User: How does a nanobody grip a helical surface where small nonpolar side chains lie among acidic ones? My target is 5-carboxymethyl-2-hydroxymuconate isomerase from Actinomycetes.

Target sequence: MPQITVEYSASLTDAFDRRAFALALHPVLAEVAGSDLGAFKTRAYRLDEAVVGDGSGEAMVHVRVALLSGRDAATKAAVSDAALTVLTEHLAGVTGQRVQATVEIAELDKDSYRKQVVGDL

Starting nanobody: EVQLVESGGGVVQPGGSLRLSCAASGSIFSNANQYWYRQAAGIERELIATISRSGSTTYVDSVKGRFTISRDNSENTMYLQMNSLRAEDTGLYYCAALVNSGGEFRFYWGQGTLVTVSS

Here is the predicted structure of the unmutated complex.
């Protein structure tokens, strides 16, 4: 059920490996939150235009982690802290740019959220 | 590889205090996010306290103001100071750590230490 969205500045296209980030992130968050690994889904969007602060040239990465509603505040904080920890490591190789990395926790309405697995391997 | 070993559990009366320890093999705590979880009988394990690698702490509401997480990197040990204990604090307490080893993250669990709060 966790739905993860990554938005990143186009200038980071080569330096930030989104697939490697997602594959590192999923098992970490599954442990922290006590969630099923197979339920994690991450999509990444390259931003055609990203403006940070006064527009002087900083890049950004913003990660939104949507969890089913009803999680306590400490669990959400632990998830966002862990996600930022993994994200920061995956940005450690960035040179020539200053990057603002942020994580937020969002909620999926548990009463209206639906999931179905279709097809076989 | 990291091993985590909890100690300090025991039987205590309501209102009492205990200090749990989590000793790690290797020098990992300066580069780890660390956690205390607890599990009461018949209930799933719940996160109760965290300390990030930068030293930031968080607590669930039910323990806030009563429990304090801390660590001593020179002893490679994390602690949970538990004050004003209540019957509902009874359970098996686990430490855990998220460790970055050369860019590879791994999550390690201790085996747990039992805390019983009863008259």
């Amino acid at each position: 059920m966790p739905q993860i969205t990554v938005e990143y500045s186009a200038s980071l296209t080569d330096a930030f490996d989104r697939r490697a980030f997602a594959l590192a992130l999923h098992p970490v968050l599954a442990e922290v939150a006590g969630s099923d690994l197979g339920a994690f889904k991450t999509r990444a969007y390259r931003l055609d235009e990203a403006v940070v602060g006064d527009g002087s040239g900083e890049a950004m990465v913003h990660v939104r982690v949507a969890l089913l509603s009803g999680r306590d505040a400490a669990t959400k904080a632990a998830v966002s802290d862990a996600a930022l920890t993994v994200l920061t490591e995956h940005l450690a190789g960035v040179t020539g740019q200053r990057v603002q990395a942020t994580v937020e926790i969002a909620e999926l309405d548990k009463d209206s959220y639906r999931k179905q697995v279709v097809g076989d391997l | 590889e990291v091993q985590l070993v909890e100690s300090g559990g025991g039987v205590v009366q309501p209102g009492g205090s205990l200090r749990l320890s989590c000793a790690a093999s290797g020098s990992i705590f300066s580069n780890a996010n660390q956690y205390w979880y607890r599990q009461a009988a018949g209930i799933e394990r719940e996160l109760i306290a965290t300390i990030s690698r930068s030293g930031s702490t968080t607590y669930v509401d039910s323990v806030k103001g009563r429990f304090t997480i801390s660590r001593d990197n020179s002893e490679n040990t994390m602690y949970l100071q538990m004050n004003s204990l209540r019957a509902e604090d009874t359970g098996l307490y686990y430490c855990a750590a998220l460790v970055n080893s050369g860019g590879e993250f791994r999550f390690y669990w201790g085996q747990g230490t039992l805390v019983t709060v009863s008259s």

Expert: It has to cover alanines and valines while leaving the nearby carboxylates water or a polar partner. All structures and binding effects here are computed predictions, not laboratory measurements.

Numbering runs sequentially along each chain, without an antibody scheme. I label target residues as such; all others are the nanobody's. Each step is compared with the baseline, the best design so far.

User: What is the expected effect of N33K on binding?

Expert: It is expected to diminish binding greatly. N33, in CDR1, hydrogen-bonds to target T85. Lysine keeps that bond and adds a salt bridge to target D81, while L98 gains target A82 and Y35 loses target V32. These contacts do not readily explain so large a drop.

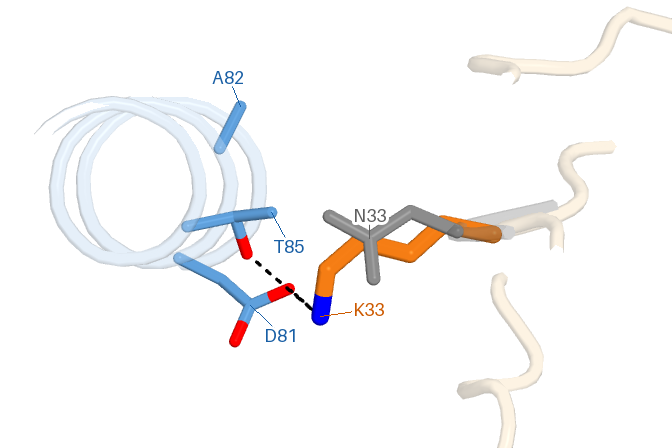
N33K near target D81, A82 and T85, with the old side chain gray, the new one orange and target residues blue. In every panel, a dashed line is a polar contact in that particular model; some don't hold up in repeat predictions, and the text doesn't count them.

User: Is predicted binding impaired by N33S with Y35I?

Expert: Yes, severely. In the baseline, N33 bonds to target T85 and its CDR1 neighbor Y35 rests against target V32. With both shortened, no reliable bound arrangement emerges, and neither swap can be singled out.

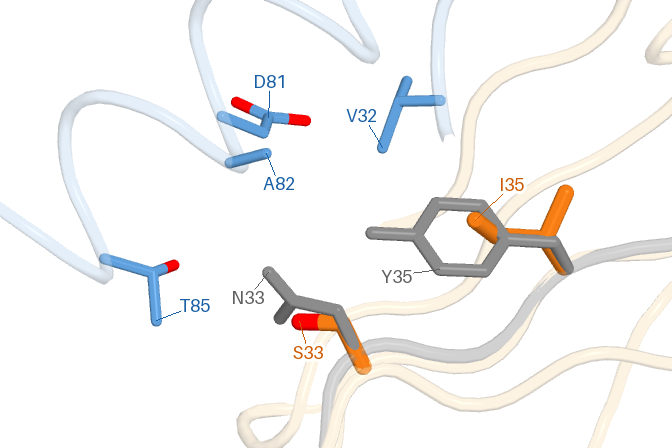
N33S and Y35I, overlaid on the baseline pose, with target V32, D81, A82 and T85.

User: True or false: the Y35D variant and the baseline are predicted to bind about equally.

Expert: False; the variant is predicted to bind far worse, and its placement is uncertain. A carboxylate replaces the ring that covers target V32, and a charge is probably costly to bury there.

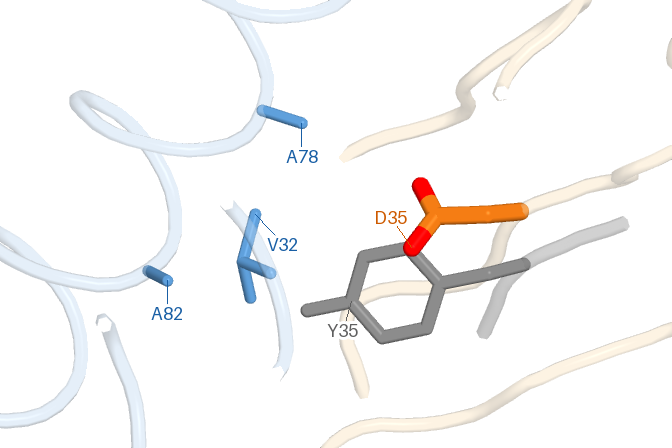
Y35D with target V32, A78 and A82.

User: Does Y35R with F105E outperform the baseline in modelled binding?

Expert: No, it is modelled to fall far short. Y35 meets target V32, and F105 in CDR3 lies against target T85, V86 and E89. The variant has no dependable pose, plausibly because charges replace both rings.

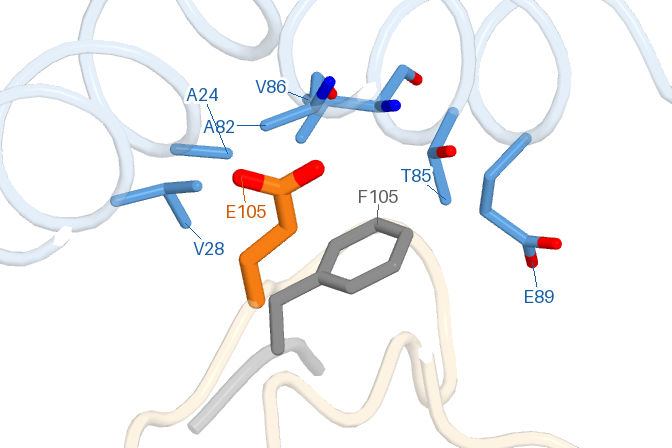
F105E, overlaid on the baseline pose, with target A24, V28, A82, T85, V86 and E89.

User: Is F105L bad news for predicted binding?

Expert: No, the prediction is good news, and F105L enters the baseline. Leucine covers the same target T85, V86 and E89. R53 gains a salt bridge to target E89, and L98 reaches target A82 and T85. A smaller nonpolar group may let its neighbors settle closer.

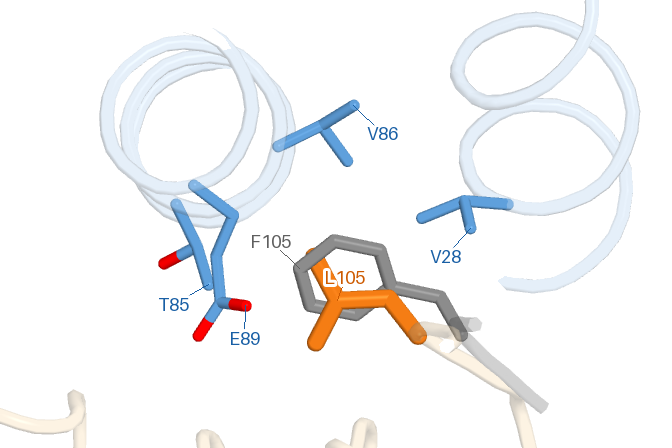
F105L with target V28, T85, V86 and E89.

User: What should I expect from L98W with F107V?

Expert: Much weaker predicted binding. In CDR3, L98 touches target V28, A82 and T85, while F107 covers target E31 and V32. Enlarging one and shrinking the other may spoil the fit, but the variant cannot be placed well enough to tell.

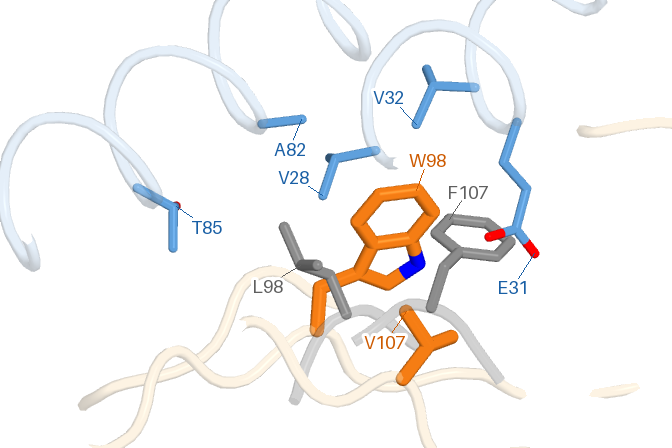
L98W and F107V with target V28, E31, V32, A82 and T85.

User: Does L98Q impair computed binding?

Expert: Yes, heavily. Glutamine retains leucine's contacts with target V28, A82 and T85 and adds a hydrogen bond to that alanine's backbone. R53 also gains target T85, and V60 gains target D72. Stripping water from an amide in this largely nonpolar spot may cost more than those additions repay.

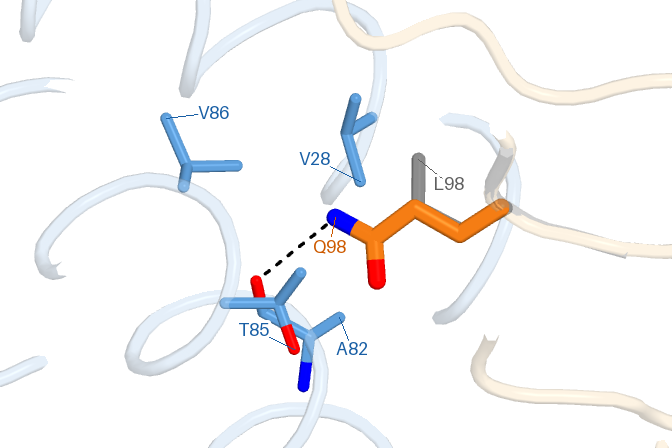
L98Q with target V28, A82, T85 and V86.

User: True or false: R53N leaves predicted binding about the same.

Expert: True, so the baseline keeps R53. This CDR2 position trades its salt bridge with target E89 for a hydrogen bond to target T85. Y35 loses its packing on target V32, as does N100 on target E89. The salt bridge appears replaceable.

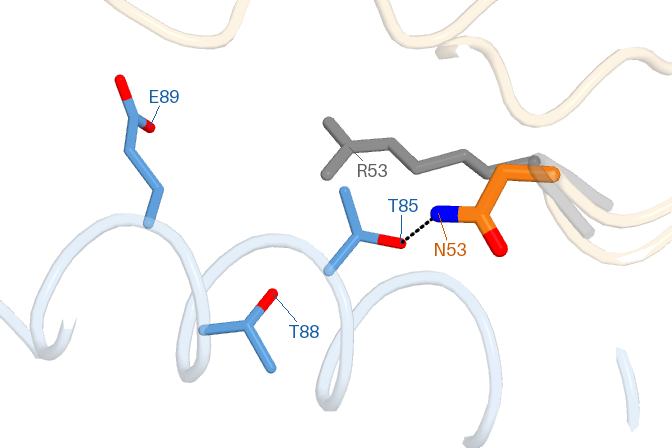
R53N with target T85, T88 and E89.

User: Is N33V with T58W expected to outperform the baseline?

Expert: No, it is expected to underperform badly, with no trustworthy pose. Valine cannot make N33's side-chain bond to target T85, and tryptophan adds bulk in CDR2 where T58 only grazes target A74 and A77. Either swap could be responsible.

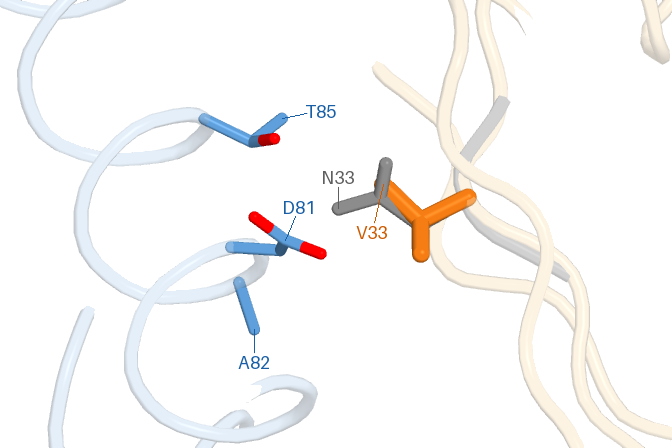
N33V, overlaid on the baseline pose, with target D81, A82 and T85.

User: Are N33D, Y35R and N100Y together bad news?

Expert: Yes, very bad for predicted binding. The swaps replace the amides bonding to target T85 and E89, from N33 and CDR3's N100 respectively, and the ring on target V32. Aspartate might also repel target D81, though the variant's position is unresolved.

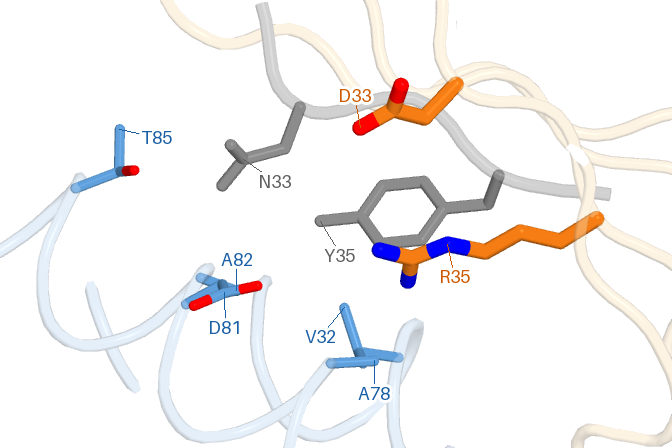
Y35R and N33D with target V32, A78, D81, A82 and T85.

User: What is the expected effect of T50I with L105R?

Expert: Binding is expected to fall sharply. T50, in CDR2, just brushes target A78, while L105 covers target T85, V86 and E89. Arginine may suit that valine poorly, but with paired swaps and no reliable pose, the cause stays open.

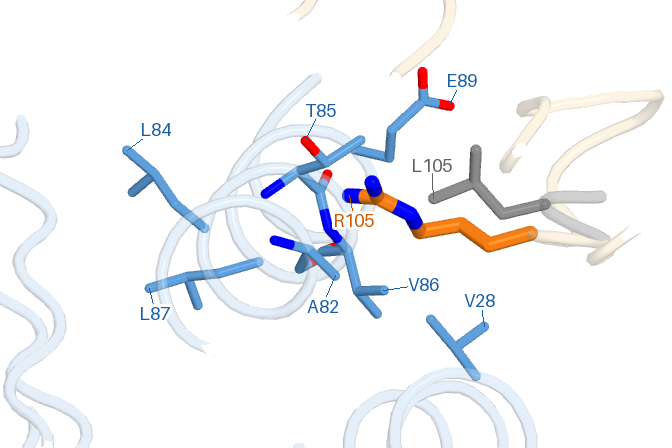
L105R, overlaid on the baseline pose, with target V28, A82, L84, T85, V86, L87 and E89.

User: Is modelled binding impaired by L105K alone?

Expert: Yes, greatly. Lysine gives up leucine's hold on target T85, V86 and E89 and finds no lasting partner. R106 pairs with target E89, but R53 and N100 lose their bonds to it, and Y35 shifts from target V32 to A78. Position 105 seems to need nonpolar packing despite the nearby acid.

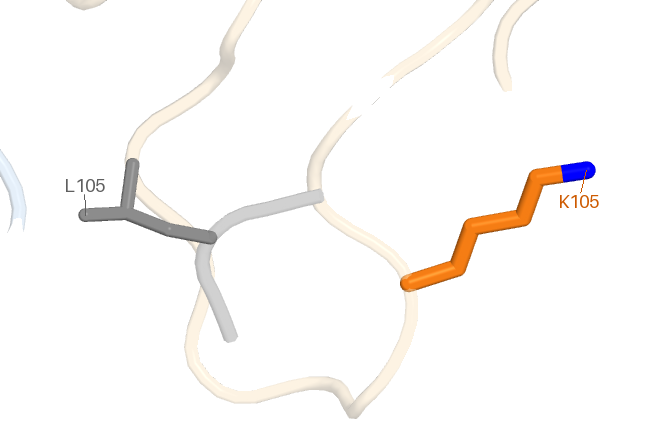
L105K, with the old binder overlaid on the new pose and no target residue close enough to draw.

User: True or false: L98Y and the baseline are computed to bind about equally.

Expert: False; the variant is computed to bind far worse. Tyrosine keeps target V28, A82 and T85 and adds V86. Elsewhere, N33, Y35 and L47 gain packing, but Y35 leaves target V32 and R53 loses its salt bridge. The ring may be too large, shifting the interface despite the added contacts.

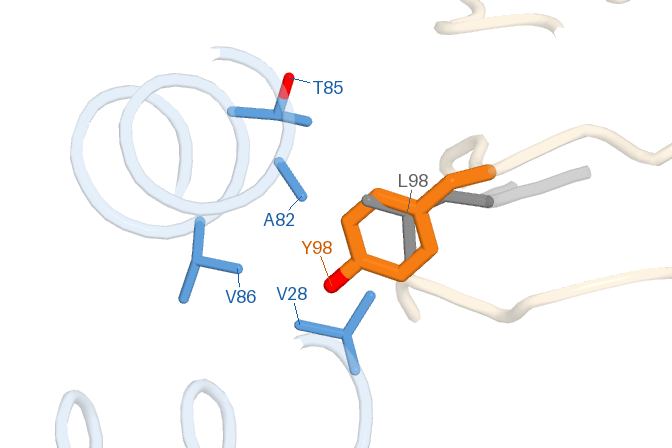
L98Y with target V28, A82, T85 and V86.

User: Does F29L with F107I outperform the baseline?

Expert: Yes, it is predicted to bind better, and both swaps carry forward. Position 29, in CDR1, has no persistent target contact either way, while isoleucine keeps F107's place on target E31 and V32. N33 gains packing on target D81, L47 reaches target A74, and Y35 moves from target V32 to A78. The swaps' separate contributions are unknown.

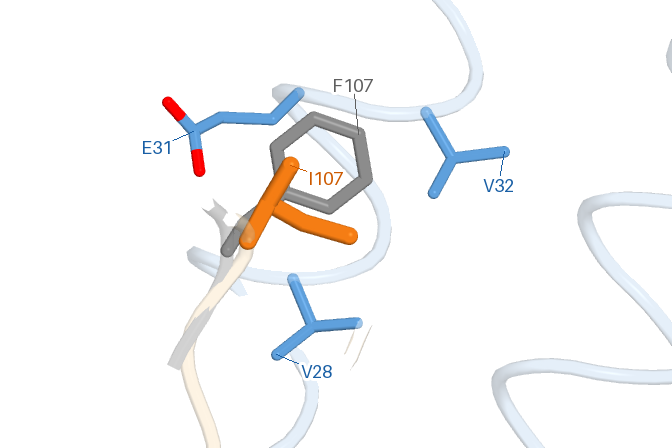
F107I with target V28, E31 and V32.

User: Is combining N33T, Y35F and T58L bad news?

Expert: Yes, predicted binding is far worse. In the baseline, N33 bonds to target T85 and the backbone of target D81, Y35 meets target A78, and T58 sits against target A74 and A77. Each swap alters or removes a polar group, but there is no credible pose to show which matters.

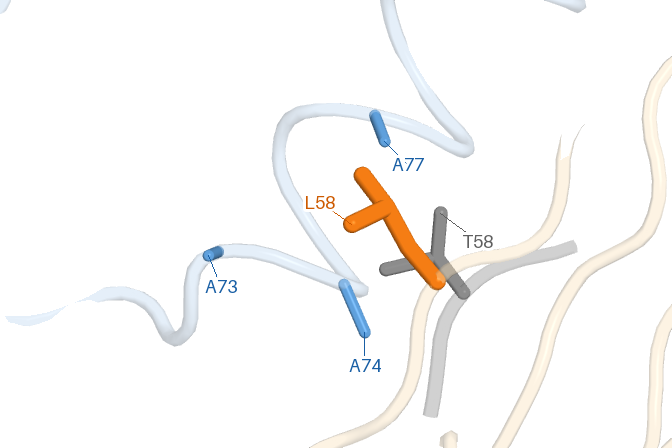
T58L with target A73, A74 and A77.

User: What is T58Y expected to do?

Expert: It is expected to enhance binding, and it joins the baseline. Tyrosine contacts target A74 and A77 as threonine does, perhaps covering these small side chains more fully with its flat ring. Y35 regains target V32, while L47 loses target A74 and R53 its salt bridge to target E89.

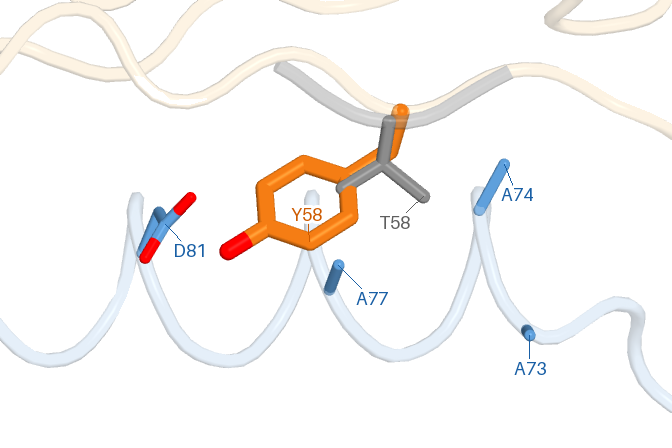
T58Y with target A73, A74, A77 and D81.

User: Does N33S alone impair predicted binding?

Expert: Yes, severely. Asparagine bonds to both target T85 and the backbone of target D81, whereas serine bonds only to that aspartate. Y35 also loses target V32, and S52 loses target D81. Since lysine fares badly too, asparagine's particular reach and bonding geometry probably matter.

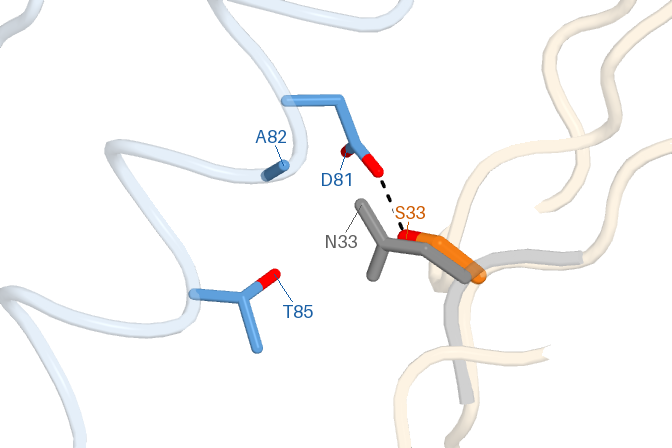
N33S with target D81, A82 and T85.

User: True or false: I28T, S52N and E104I together leave modelled binding about equal.

Expert: False; the variant is modelled to bind better, and all three are kept. In CDR2, N52 adds a hydrogen bond to target D81, which serine merely touches, while N33 loses its packing there. Positions 28 in CDR1 and 104 in CDR3 have no stable target contact before or after. The new bond is a plausible cause, but it is not isolated.

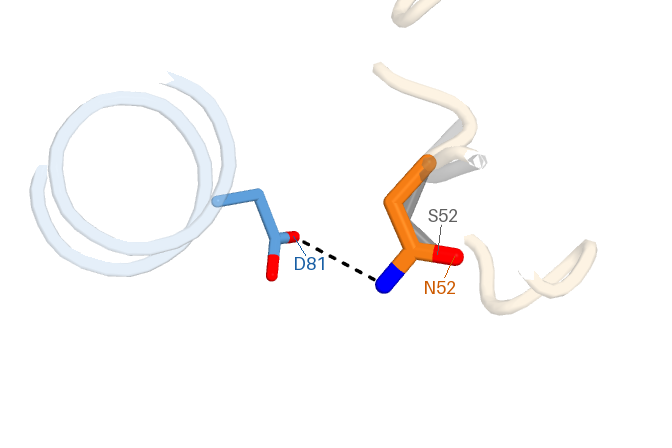
S52N with target D81.

User: Do T50L, R53H and I107R together outperform the baseline?

Expert: No, predicted binding falls far below it. T50 rests on target A78, R53 on target T85, and I107 on target V28, E31 and V32. A charge against those valines or crowding at the alanine could hurt, but the variant has no settled placement to confirm either.

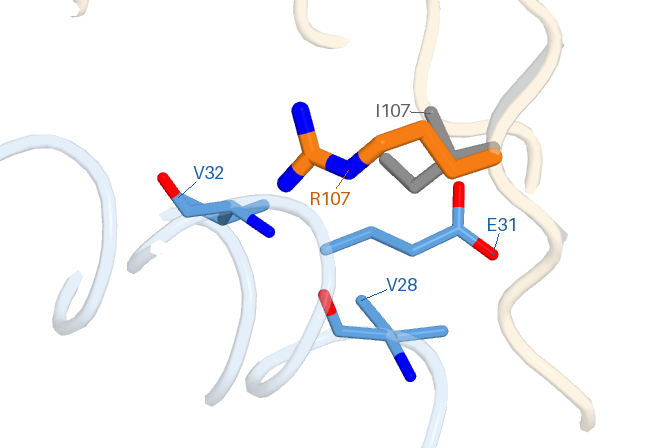
I107R, overlaid on the baseline pose, with target V28, E31 and V32.

User: Which design is best overall?

Expert: The one carrying I28T, F29L, S52N, T58Y, E104I, F105L and F107I. It is predicted to bind far better than the start, with a confidently modelled interface.

Final sequence: EVQLVESGGGVVQPGGSLRLSCAASGSTLSNANQYWYRQAAGIERELIATINRSGSTYYVDSVKGRFTISRDNSENTMYLQMNSLRAEDTGLYYCAALVNSGGILRIYWGQGTLVTVSS

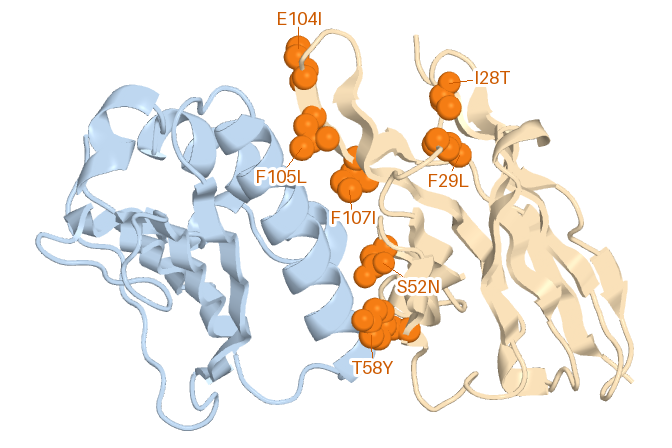
The final complex, with the target pale blue, the binder pale orange and side chains that differ from the start as orange spheres.

User: What does this target want from a binder?

Expert: The predictions favor medium-sized nonpolar side chains in CDR3: L98 against target V28, A82 and T85; L105 against target T85, V86 and E89; and I107 against target V28, E31 and V32, though its benefit is not isolated. They favor tyrosines over the small nonpolar residues, with Y35 on target V32 and A78, and Y58 on target A74 and A77.

Neutral hydrogen-bonding groups complete the modelled interface. N33 bonds to target T85, N52 to target D81 and N100 to target E89. The unchanged framework residues Y37 and W109 bond to the target's V32 backbone and E31, respectively. Position 53 accepts arginine or asparagine.

The predictions argue against replacing N33, putting charge at 35 or 105, or placing an amide or a large ring at 98. Although the site carries several acids, they favor a close fit over added positive charge or extra contacts alone.